Side-chain changes in a minibinder against a DUF4390 domain-containing protein

The binder covers a largely helical surface of a DUF4390 domain-containing protein from Gammaproteobacteria. Two stretches of the target chain form this surface, one with an acidic side chain and the other rich in proline and other nonpolar residues. The binder, a 63-residue miniprotein, meets them with two helices. Every structure and effect reported here is computed from a prediction of the complex, and none is measured.

Target sequence: MGFIMPSCLKHKRLGIITLLFSLSSQQVCSAEFAASIPHVNITLQGSNHELNADIVYRLSPIAKEALENGIPLNWSVHIKIQQAGIFYDTTITESILSYQMQNHALLNLYSVEQAEPSSKNMFSSLTAALNYMSTLRNFHLIDQRLLQSGIKYLVAIRIQFNRETLPTPLRPMSYFNPQWALSSPWTLWQLQN

Starting binder sequence: NPPPPSEAARRRRDMIILRLMLKQLRSSIERAADAGNDEEALAIVAINLILALAYYRFIERRQ

The two are predicted to dock like this:
Amino acid sequence: MGFIMPSCLKHKRLGIITLLFSLSSQQVCSAEFAASIPHVNITLQGSNHELNADIVYRLSPIAKEALENGIPLNWSVHIKIQQAGIFYDTTITESILSYQMQNHALLNLYSVEQAEPSSKNMFSSLTAALNYMSTLRNFHLIDQRLLQSGIKYLVAIRIQFNRETLPTPLRPMSYFNPQWALSSPWTLWQLQN
Amino acid sequence: NPPPPSEAARRRRDMIILRLMLKQLRSSIERAADAGNDEEALAIVAINLILALAYYRFIERRQ
């Protein structure tokens, strides 16, 4: 009674199931063009907790080509303050900073447009436009007097590339093509209270 | 409000989008080759091809 390998057939059929799980996780594992938040510093100025952060955006060749051809690229910076709970974390506040970058080829300029505060800034290079979006300085998080002593608070920060703002024909594959994986993971930072 | 794009501008944008979809297809083929043509990578190639063909037919019908 030697070793029988009937599981070879199961492995082939199980390969389809593994493929589905691999598709779900592929976007989490791909990091080549992901944004990152290498530096975060939270300070207390009077009673005001302030966030200072540095952000790195990485544009893939396809994203650069889309931008150069006048397709807008949109990112959101998500900043949450969370209170840890027994069963789940509770979001105390959430702030979203939205940026739209666009190339104006006839002017040889890039614009970065924000919704709040509403502004549109023009740059002579892609590097300058990205650098404008790369810093948060003295961003108001929360007044310390709203925090309870003895409670653990976390600041969660993520850069999200908004695939849903791409032209419709590009959207489906933007979820599977690593060159559109331009977001960052969530990062957690302890709020010293 | 800016004026709506001309028909020529719309066609130019349609062709830019199609070219980007073809670059997505090429990228998926290169990734499949790098991954030894595994099943997931080939499925992504097939999806890219189907989407590019569907969009090409959509543009053709609007003309």

At the start, binder helix 1 runs across target I62, E65, A66 and N69 and the stretch from P167 to W180, while helix 2 rests against target P169, P172 and M173. Each round makes a change to the running best and is compared with it.

Round 1. R13L leaves predicted affinity about the same, and the starting design remains the running best. In helix 1, the arginine only grazes target P167, and the leucine only grazes target I71. Neither makes substantial contact, which probably explains why trading a charged side chain for a nonpolar one matters so little.

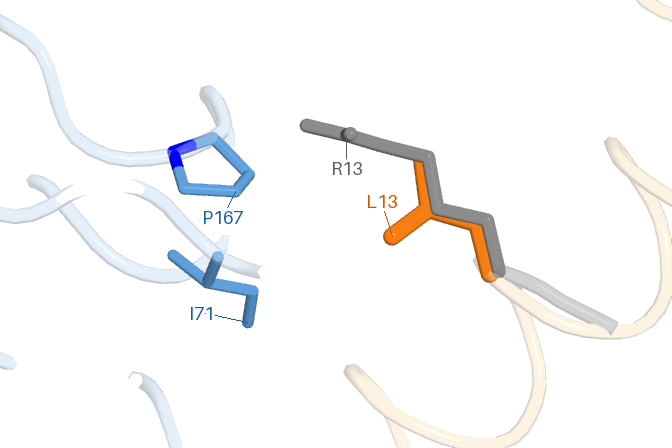
R13L near target I71 and P167, with the old side chain in gray, the new one in orange and target residues in blue. The close-ups each come from a single predicted structure, whose polar contacts are dashed; only those that persist from model to model count as bonds in the text.

Round 2. L51Y is expected to enhance affinity and becomes the running best. The tyrosine, in helix 2, lies against target P172 and M173, as the leucine does. Aromatic rings pair well with proline rings and methionine sulfur, so it may fit these partners better. In helix 1, binder M21 also gains contact with target L170, and binder S27 forms a hydrogen bond to target N177.

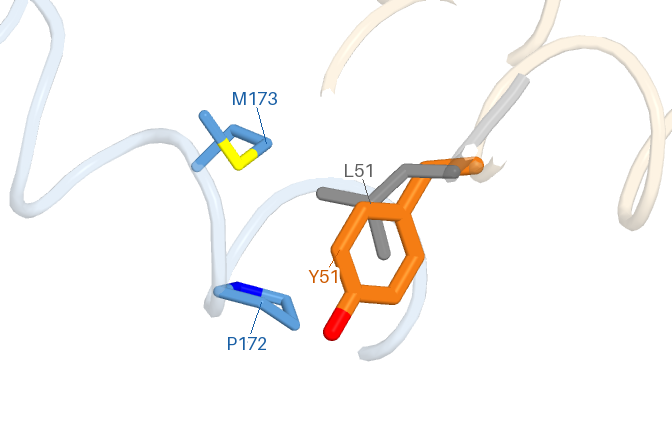
L51Y beside target P172 and M173.

Round 3. With N48D, the design is expected to be a weaker binder, so N48 stays. This helix 2 position still touches target M173, but the binder moves. Its M21 and Q24 gain contact with M173 and its I47 with target F176, while M21 leaves target L170, K23 leaves target I62, and S27 loses its bond to target N177. A carboxylate is harder to strip of water than an amide, a plausible cost next to methionine.

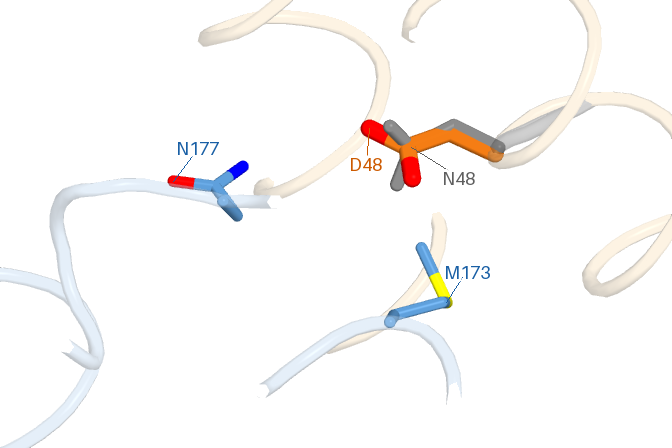
N48D with target M173 and N177, the old binder laid onto the new pose.

Round 4. N48Y is expected to reduce affinity sharply and is dropped. The asparagine sits against target M173, whereas the tyrosine variant cannot be placed on the target with confidence. The ring may be too large for the space, though there are no reliable contacts to confirm this.

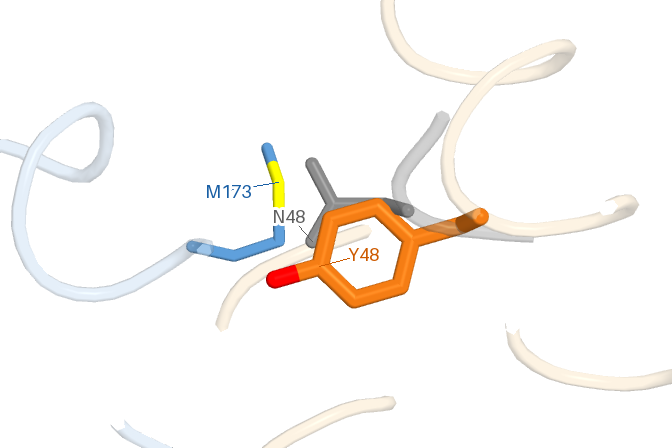
N48Y near target M173, the variant laid onto the earlier design's pose.

Round 5. I44Y is expected to give a much weaker binder and is not kept. The isoleucine in helix 2 only brushes target M173. The tyrosine reaches target M173, F176 and N177 and hydrogen-bonds to the N177 backbone, but the binder is displaced, losing the contacts of its M21, K23 and S27 with target L170, I62 and N177, respectively. The ring appears to gain its local contacts at the expense of the fit along helix 1.

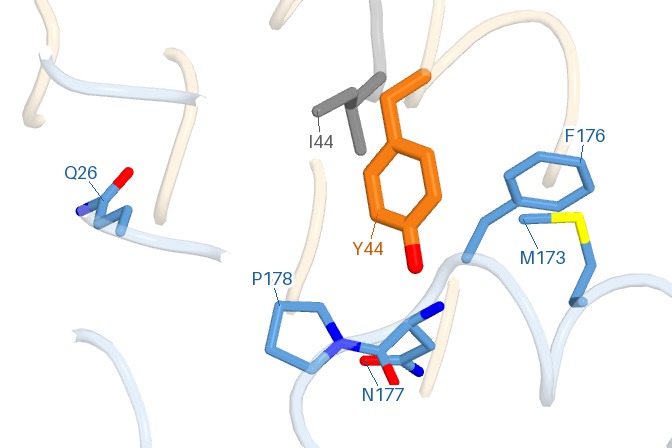
I44Y with target M173, F176, N177 and P178.

Round 6. I47A is expected to produce a stronger binder and joins L51Y in the running best. Both side chains touch target M173 from helix 2, and the binder settles into a different position with the smaller one. The contacts alone do not explain the gain. Removing branched bulk may relieve crowding, and alanine also favors a helical backbone.

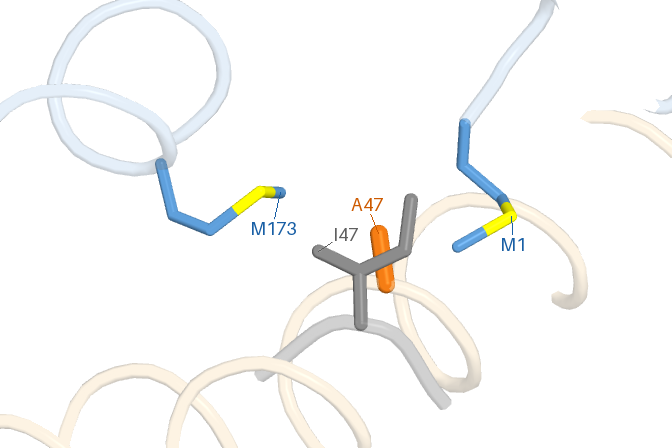
I47A with target M1 and M173.

Round 7. N48E is expected to reduce affinity and is set aside. The glutamate keeps the asparagine's contact with target M173, reaches target F176 and hydrogen-bonds to target N177. As the binder repositions, its M21 and Q24 engage M173, but M21 loses target L170 and A47 loses M173. As with aspartate, a charge beside nonpolar residues may cost more than the new contacts return.

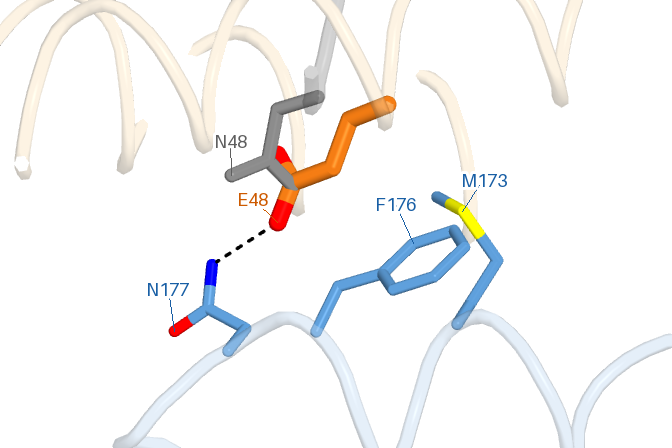
N48E with target M173, F176 and N177.

Round 8. I16V has little effect on predicted affinity, and the running best keeps I16. Both side chains rest against target N69 from helix 1. Valine is similarly branched and nonpolar, and the extra carbon of isoleucine seems to add little.

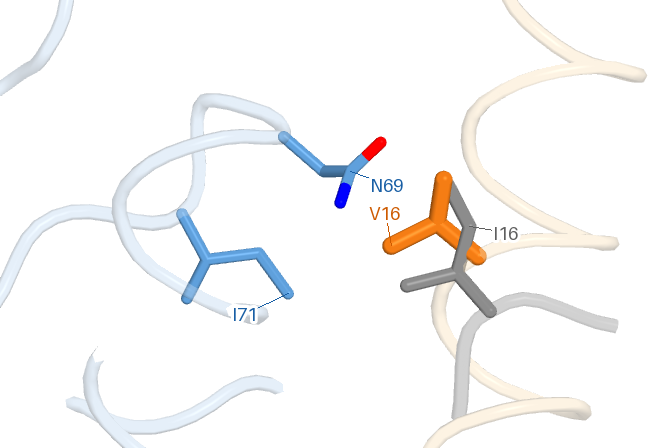
I16V near target N69 and I71.

Round 9. R19H is expected to bind about as well as the running best, which stays as it is. The arginine in helix 1 forms a salt bridge with target E65 and a hydrogen bond to target N69, whereas the histidine only hydrogen-bonds to E65. The binder moves, and its K23 no longer packs against E65. The arginine's salt bridge thus appears dispensable, at least when another polar group takes its place.

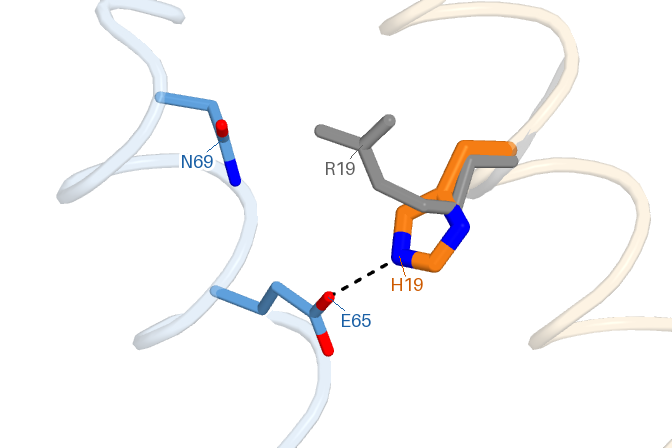
R19H with target E65 and N69.

Round 10. A47S is expected to reduce affinity greatly, so the alanine is retained. Firm contact with target M173 dwindles to a slight touch, and target L170 exchanges binder M21 for binder I17. A hydroxyl is poorly suited to a methionine surface, and serine is less favorable in a helix. Together with round 6, this suggests that position 47 should be both small and nonpolar.

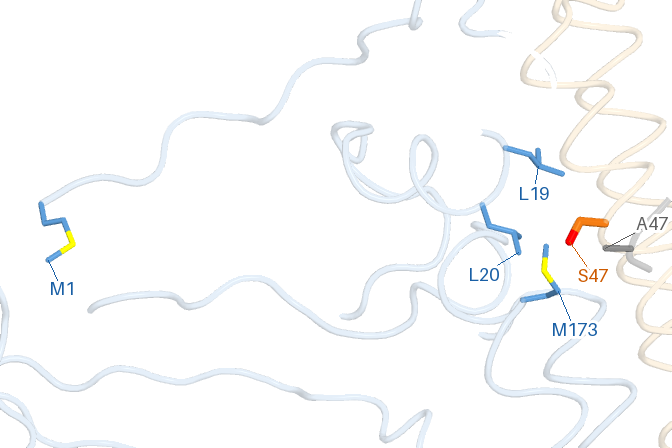
A47S with target M1, L19, L20 and M173.

Round 11. N48T is expected to make a far weaker binder and is discarded. The model finds no dependable binding arrangement, so nothing can be said of what replaces the asparagine's contact with target M173. Threonine is neutral and similar in size, which suggests that shape matters here as well as charge and bulk. Its branch close to the backbone may suit the helix poorly.

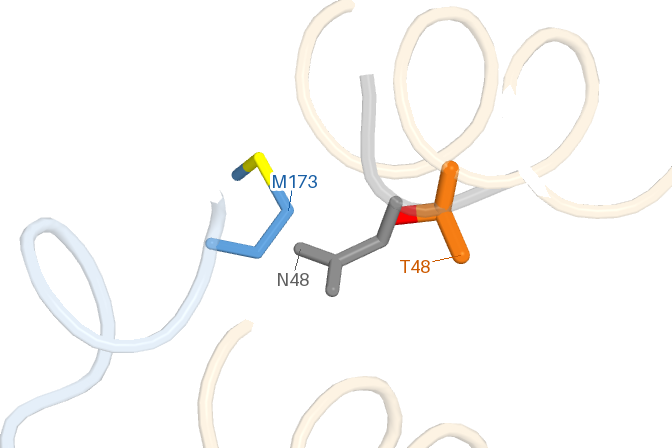
N48T near target M173, the variant laid onto the earlier design's pose.

Round 12. Q24S is expected to reduce affinity by a wide margin and is not carried forward. From helix 1, the glutamine lies against target I62 and hydrogen-bonds to target W180. The serine does neither and touches target M173 instead. The binder shifts, and although its I17 gains target L170 and its M21 gains M173, both A47 and Y51 lose M173. Glutamine's reach to W180 probably helps hold both helices in place.

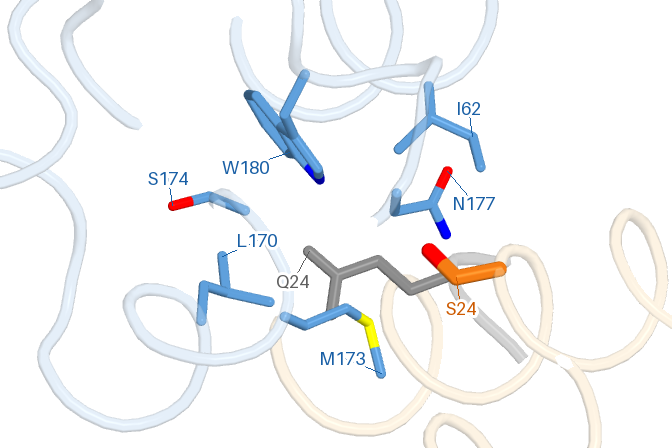
Q24S with target I62, M173 and W180.

Round 13. With E40L, a much weaker binder is expected, and E40 stays. In the running best, this helix 2 glutamate lies against target L19, S22 and L23, outside the main site. Leucine might seem a good match for such neighbors, yet the variant yields no trustworthy model of the complex. The contacts do not account for this result.

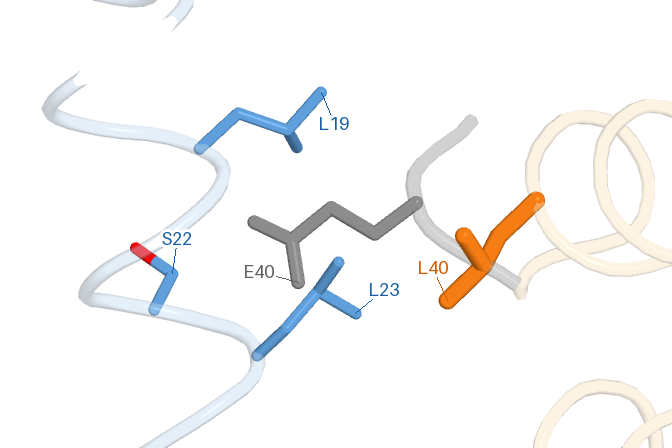
E40L near target L19, S22 and L23, the variant laid onto the earlier design's pose.

Round 14. K23L leaves predicted affinity essentially unchanged, and the lysine is kept. Both side chains lie against target I62 and E65 from helix 1, but only lysine forms a salt bridge with E65. Leucine's nonpolar contact may offset the lost ion pair, or that pair may be worth little while binder R19 is available to E65.

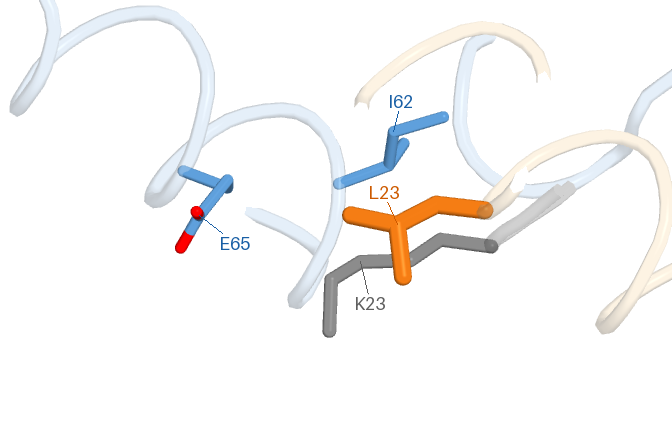
K23L with target I62 and E65.

Round 15. R13G is expected neither to enhance nor to reduce affinity appreciably, so the running best stands. The arginine's faint touch on target P167 disappears, and glycine makes no lasting contact. As in round 1, this side chain seems to contribute little to the interface.

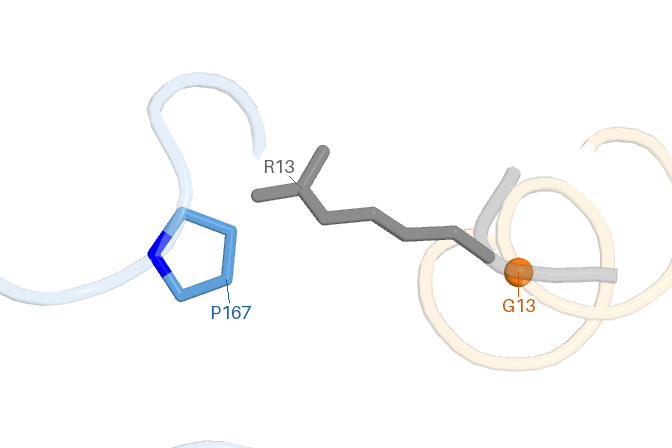
R13G near target P167.

Round 16. S27D is expected to enhance affinity and enters the running best alongside L51Y and I47A. By this stage the serine in helix 1 only skims target N177 and Q179, whereas the aspartate hydrogen-bonds to both. Their amide groups offer donors for a carboxylate, which probably explains the gain. Binder Q24 also picks up target M173, while both it and binder K23 lose contact with target I62.

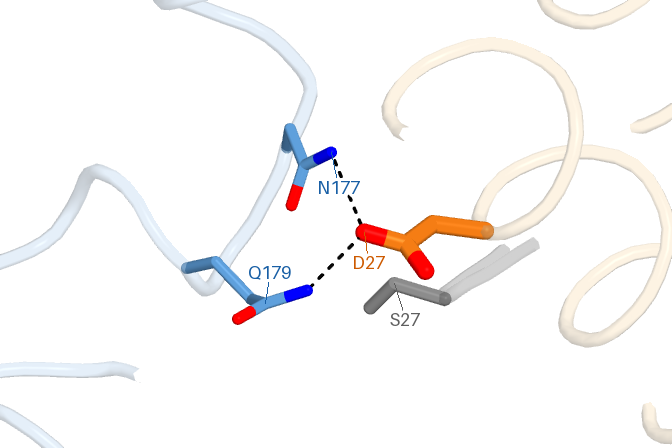
S27D with target N177 and Q179.

Round 17. S28T is expected to yield a weaker binder and is left out. The serine in helix 1 has no consistent target contact, and the threonine just reaches target N177. Binder I17, R19 and K23 gain contacts with target L170, N69 and I62, respectively, but binder M21 loses L170 and Q24 loses target M173. The effect looks indirect, perhaps arising from the added methyl group altering how the helix sits.

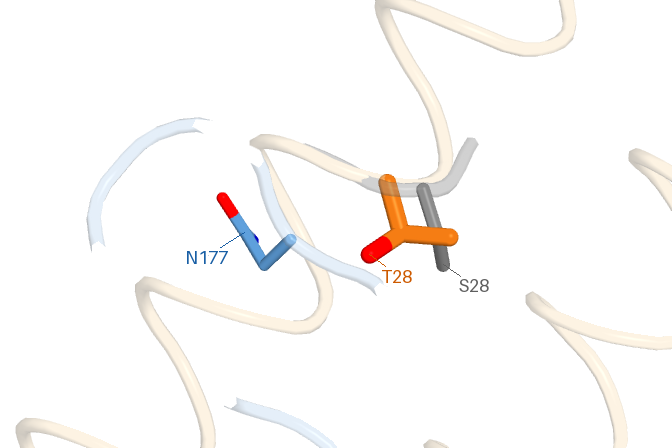
S28T near target N177.

Round 18. N48E, now in a design carrying D27, is expected to reduce affinity severely and is again dropped. The glutamate retains contact with target M173 and hydrogen-bonds to target N177, while binder D27 loses its own bond to N177. Binder M21 also loses target L170, and new contacts from binder I17, R19 and Q24 do not compensate. The two carboxylates may compete for N177 and repel each other, which would explain a larger penalty than in round 7.

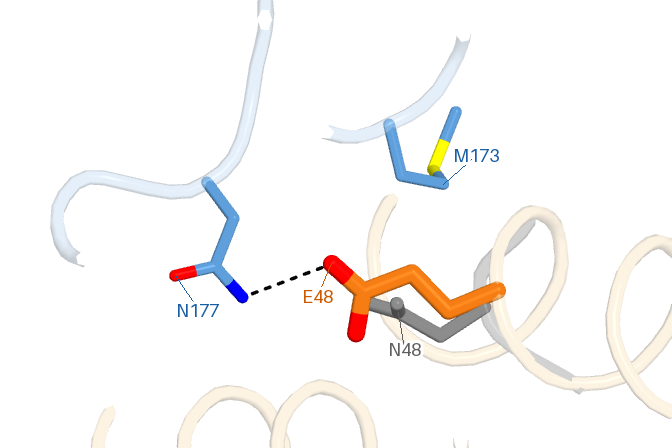
N48E with target M173 and N177, the old binder laid onto the new pose.

The best design overall is S27D+I47A+L51Y. It is expected to be a much stronger binder than the starting design, and its interface is predicted with confidence.

Final binder sequence: NPPPPSEAARRRRDMIILRLMLKQLRDSIERAADAGNDEEALAIVAANLIYALAYYRFIERRQ

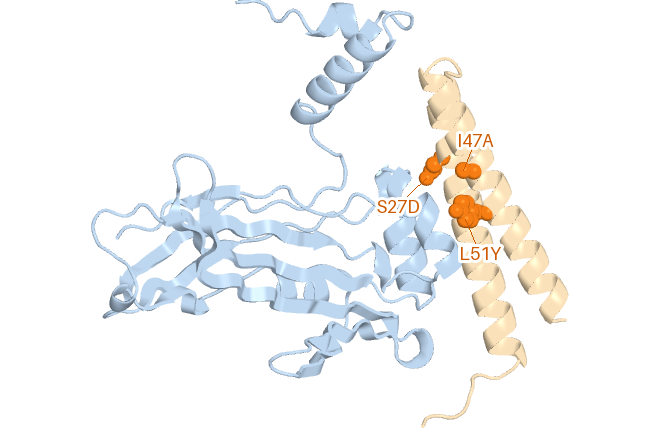
The final complex, with the target in pale blue, the binder in pale orange and the side chains that differ from the start as orange spheres.

The predictions favor a binder that fits closely around target M173 and the neighboring prolines. This calls for an aromatic side chain at binder position 51, against target P172 and M173, a small nonpolar one at 47, and asparagine at 48, where acidic, aromatic and branched replacements all fare worse. Binder I17, L20, M21 and Y55 cover the adjoining nonpolar surface around target P169 and L170. These four are never varied, but several variants with lower predicted affinity lose the contact between M21 and L170.

The favored polar groups are a glutamine at binder position 24, long enough to reach target W180, and an aspartate at 27 to accept hydrogen bonds from target N177 and Q179. Binder positions 13, 16, 19 and 23 tolerate the changes tried, and either salt bridge to target E65 can be given up singly. The predictions disfavor a large ring at binder position 44 or 48, a hydroxyl at 47, a short side chain at 24, threonine at 28, leucine at 40, and a second acid competing for target N177.